# Designing a minibinder for a transglycosylase SLT domain-containing protein

Target sequence: MGLLGNNRVDRIEEAMKHFKITRTQLDALESYIARKYWVGKAVVNRLVETVLLAGRELDVNPVLILAVMSVESRFNPYAESGAGAQGLMQVMTRVHTDKFEALGQEDDAAFHPQHNVKVGAQILADCIRRRGSVTNGLKCYVGATGPNDGGYSTKVLAEQRRMALAAKIALPR

Starting binder: MENNPEGKERFLEEAIRVLKEDLGIDASPDDFQVFYDPDEGEFVALFWTPDNKIYQVYMKDGKIKVEKNNRERISRLLR

All structures and outcomes below are model predictions, untested by experiment.

## Design 1: W48F and S75D

Binder W48, on the second strand, rests against target V43, L47 and P113. Binder S75, in the second helix, only grazes the target. Would predicted binding be better or worse after W48F and S75D?

Result: Worse, apparently.

F48 keeps target V43 and reaches P77 but loses L47 and P113, while D75 brings negative charge near target E80. The smaller ring, charge repulsion or both could be responsible.

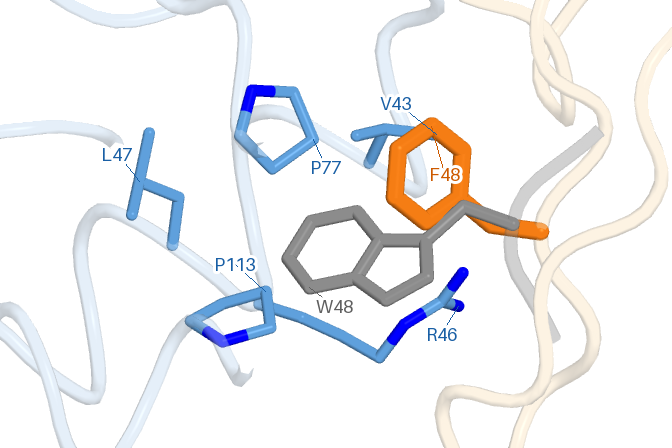
W48F near target V43, R46, L47 and P113, with the old side chain gray, the new one orange and target residues blue. Throughout, dashed lines are the polar contacts of just the one model drawn; the text goes by what most predictions agree on, which may be fewer bonds.

## Design 2: F35L and N52D

Binder F35, on the first strand, leans on target N76; binder N52, on the third, brushes P113 and Q114. What is your verdict on F35L with N52D: tighter, looser or the same?

Result: About the same, by prediction.

D52 gains a salt bridge to target R46 and a hydrogen bond to Q114, but L35 scarcely reaches N76. Gain and loss may cancel. Neither replacement is kept.

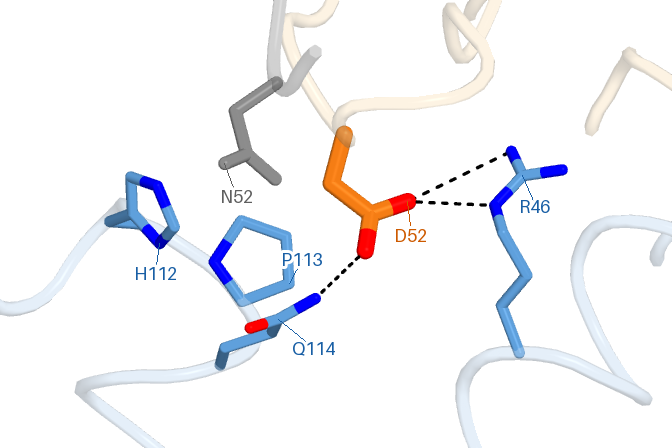
N52D beside target R46, P113 and Q114.

## Design 3: N70S

Binder loop residue N70 has no lasting target contact. Does N70S reduce the binder's hold?

Result: No, the modelled hold is essentially unaffected.

Serine only skims target Y78, so this polar swap probably matters little. N70 stays.

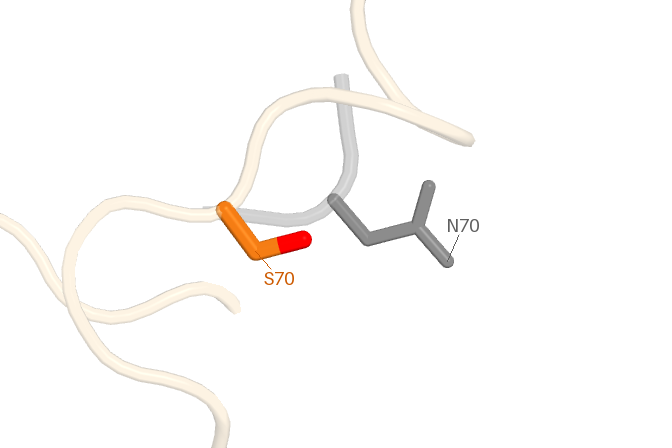
N70S, with no target residue close enough to draw.

## Design 4: W48L and I74Q

Binder W48 covers target V43, L47 and P113, while binder I74, in the second helix, lies against Y78. Does the W48L, I74Q variant bind more tightly than the parent sequence, the best so far?

Result: No, predicted binding is weaker.

Q74 still touches target Y78 and hydrogen-bonds to N76, but L48 loses L47 and P113, as phenylalanine did. This patch seems to need tryptophan's breadth, although neither replacement of W48 is tried alone.

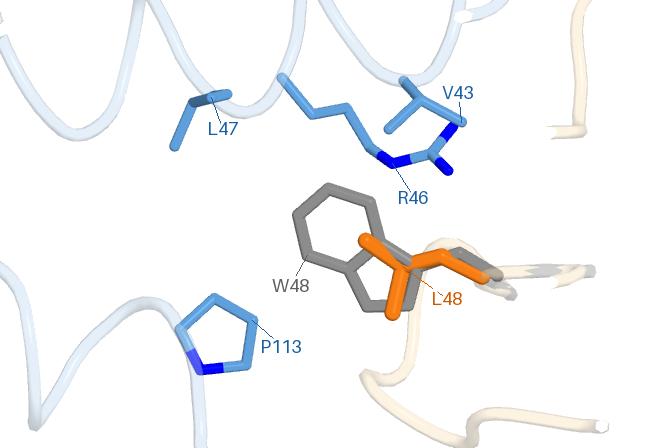
W48L near target V43, R46, L47 and P113.

## Design 5: K8L and Q33M

Binder K8, in the first helix, touches target W38. Binder Q33, on the first strand, contacts target V39 and hydrogen-bonds to the F75 backbone. How would you characterise K8L with Q33M?

Result: Unfavourable: computed binding suffers.

L8 loses target W38. M33 touches V39 and F75 but cannot donate glutamine's hydrogen bond. Either loss could matter.

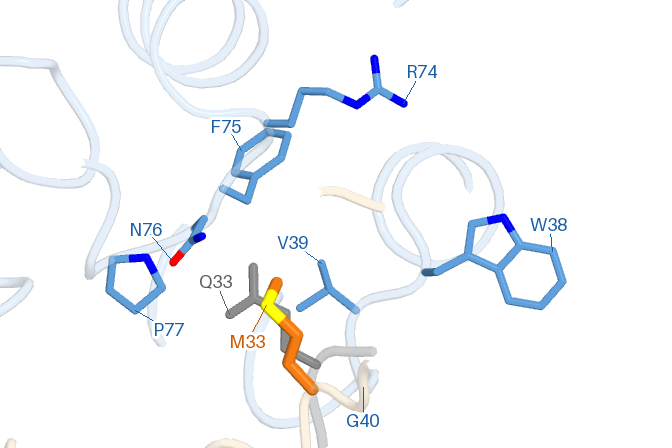
Q33M among target residues including V39 and F75.

## Design 6: V34L

Binder V34, on the first strand, meets target W38 through its side chain and a backbone hydrogen bond. Suppose a colleague thinks V34L binds more poorly than the parent sequence. Do you agree?

Result: No, it is predicted to bind more strongly.

Both contacts persist, and the longer leucine plausibly fits more snugly against the tryptophan ring. V34L joins the parent sequence.

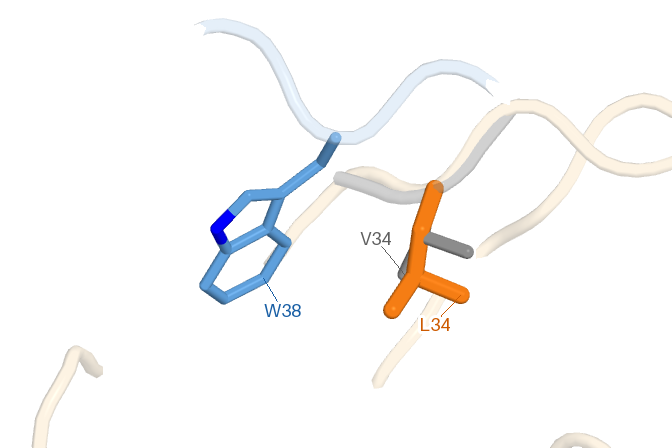
V34L beside target W38.

## Design 7: F32K

Binder F32, on the first strand, makes a backbone hydrogen bond with target G40. Would the binder do better or worse after F32K?

Result: Far worse, the model predicts.

The hydrogen bond survives, so this position's target contacts do not explain the drop. Phenylalanine may support the binder's own fold in a way charged lysine cannot.

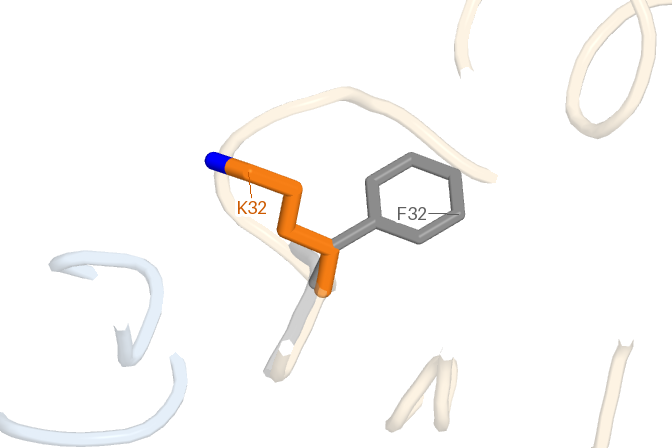
F32K, with no target residue near enough to show.

## Design 8: R71H

Binder R71, in the second helix, lies against target Y78 and F111 and forms a salt bridge with D108. Is binding with R71H tighter, looser or the same?

Result: Much the same, as modelled.

Histidine keeps both aromatic contacts without the salt bridge, suggesting that the charge pair is dispensable. The parent sequence retains R71.

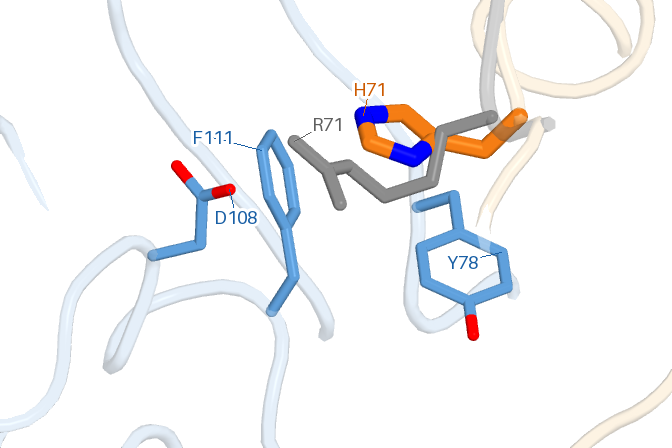
R71H with target Y78, D108 and F111.

## Design 9: D30E

Binder loop residue D30 touches target K41 and makes backbone hydrogen bonds with K41 and A42. Does D30E loosen the hold?

Result: No, the expected hold is similar.

E30 still touches target K41, with backbone bonds now to A42 and V43. Such bonds probably depend little on side-chain length. D30 stays.

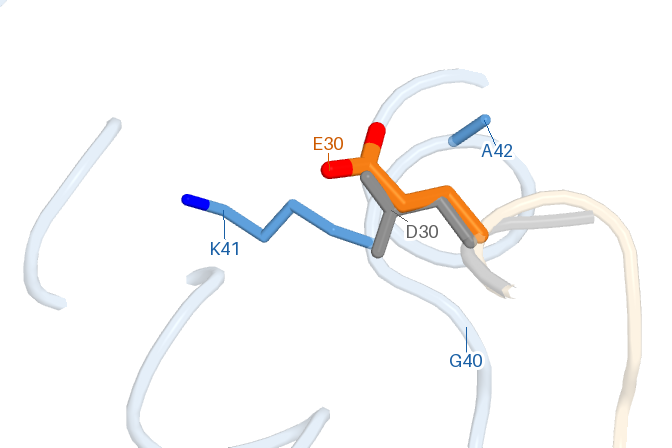
D30E beside target G40, K41 and A42.

## Design 10: D39K and I74F

Binder loop residue D39 has no stable target contact. Binder I74 touches target Y78 and hydrogen-bonds to N76 through backbone. Does the D39K, I74F variant bind more tightly than the parent sequence?

Result: Yes, binding is predicted to be tighter.

F74 preserves both contacts, and its ring may suit target Y78 better. Binder I54 also gains contact with target P77 and P113. K39 remains off the interface, but its charge reversal could contribute. Both replacements are carried forward.

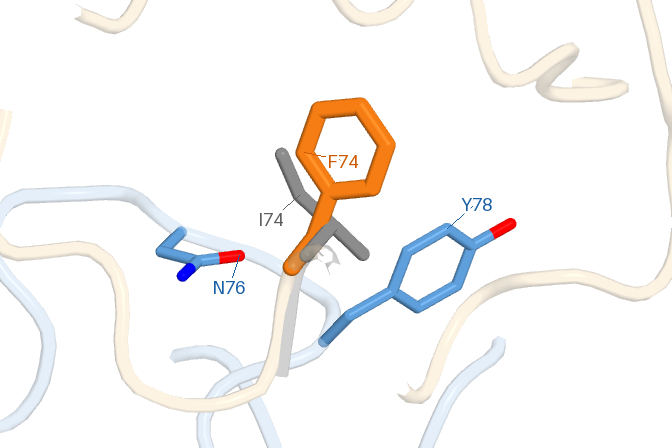
I74F beside target N76 and Y78.

## Design 11: Q33S and P50W

Binder Q33 touches target V39 and bonds to the F75 backbone; binder loop residue P50 grazes target R46. How would you describe the effect of Q33S with P50W?

Result: Unfavourable: modelled binding declines.

S33 keeps target V39 but appears too short to reach F75, and W50 adds no substantial contact. As with methionine, losing glutamine's hydrogen bond is a plausible but unisolated cause.

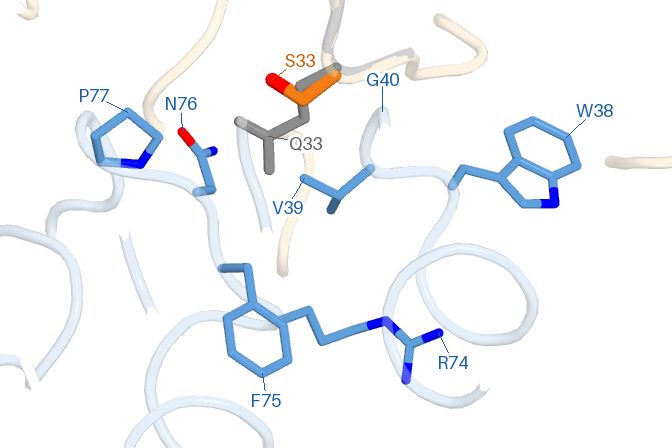
Q33S near target V39, F75 and their neighbours.

## Design 12: F32Y and L34M

Binder F32 and L34 pair through backbone with target G40 and W38, respectively, and L34 also presses against W38. Your colleague expects poorer binding from F32Y with L34M. What is your opinion?

Result: The prediction backs your colleague, by a wide margin.

Both residues keep their contacts, and Y32 adds packing with target V39 and G40, though binder T49 and N52 lose hydrogen bonds to target R46. Position 32 may tolerate a hydroxyl as poorly as a charge, but methionine could share the blame.

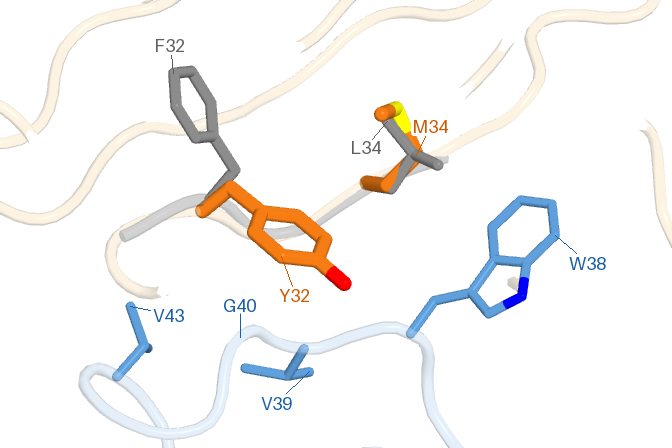
F32Y and L34M near target W38, V39, G40 and V43.

## Design 13: E40K and N52G

Binder loop residue E40 makes no persistent target contact, while binder N52 now hydrogen-bonds to target R46. Would binding be better or worse after E40K and N52G?

Result: Neither; it is predicted to be similar.

K40 stays clear of the target. G52 gives up the bond to target R46, but binder P50 gains one through backbone as W48 loses one, so the loop may simply readjust. Neither replacement is kept.

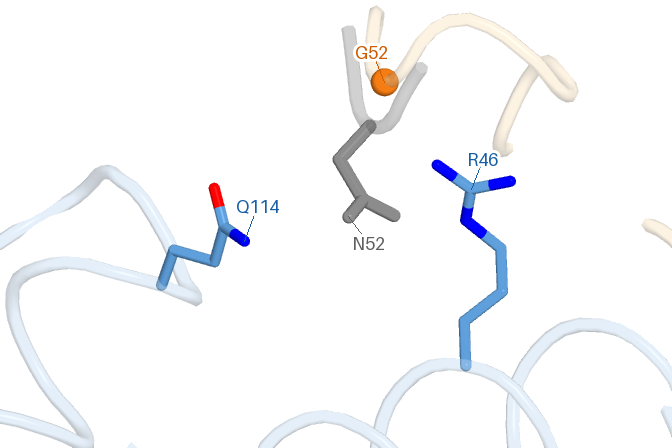
N52G near target R46 and Q114.

## Design 14: N52G and L77P

Binder N52 hydrogen-bonds to target R46, and binder L77, in the closing loop, has a backbone hydrogen bond with target N76. What is your verdict on N52G with L77P: tighter, looser or the same?

Result: Tighter, according to the model.

Both bonds vanish, while binder W48 settles against target R46 and binder P50 bonds to it. N52G changed little alongside E40K, hinting that proline helps, perhaps by stiffening the tail, but the contacts offer no clear explanation. Both replacements enter the parent sequence.

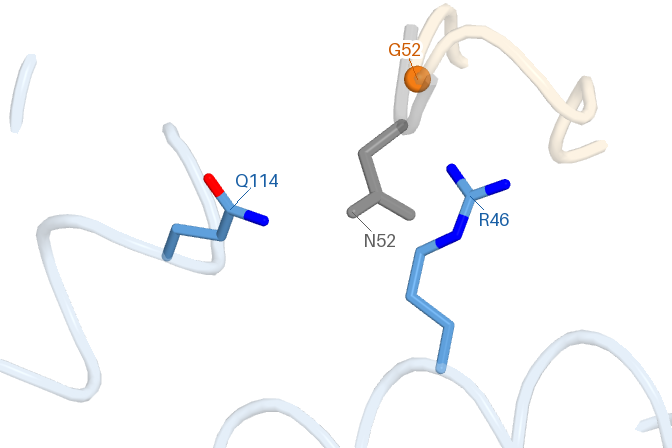
N52G with target R46 and Q114.

## Design 15: D30E and N69A

Binder D30 makes a backbone hydrogen bond with target A42; binder loop residue N69 has no regular target contact. Do D30E and N69A reduce the hold?

Result: Yes, the predicted hold is reduced.

E30 adds contacts with target K41, and A69 touches Y78, so lost contacts are not the explanation. D30E alone was neutral in an earlier parent sequence, which casts suspicion on N69A, possibly through altered loop shape.

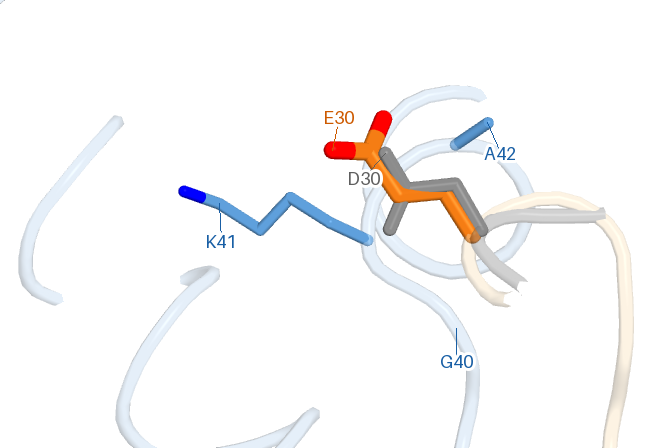
D30E near target G40, K41 and A42.

## What the target wants

The best binder is design 14, which carries V34L, D39K, N52G, I74F and L77P. Its modelled interface is confident, and its predicted binding is far better than the starting binder's.

Final sequence: MENNPEGKERFLEEAIRVLKEDLGIDASPDDFQLFYDPKEGEFVALFWTPDGKIYQVYMKDGKIKVEKNNRERFSRPLR

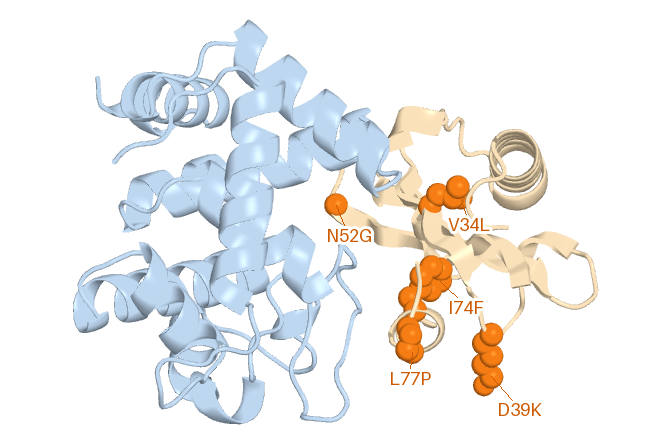
The final complex, with the target pale blue, the binder pale orange and side chains that differ from the start as orange spheres.

The predictions favor backbone pairing of binder positions 30, 32 and 34 with target A42, G40 and W38. Along this stretch, they prefer phenylalanine at 32, leucine at 34 against W38, and apparently glutamine at 33 to reach the target F75 backbone.

They also favor broad hydrophobic cover: binder W48 across target V43, L47 and P113, and binder L46, I54, R71 and F74 around target Y78. Histidine serves about as well at 71. G52 and P77 are favored together, as are K39 and F74.

The clearest thing to avoid, by prediction, is replacing binder F32 with a charged or more polar residue. Paired replacements also caution against shrinking binder W48, losing the Q33 hydrogen bond, replacing K8 or N69, or placing an acid near target E80.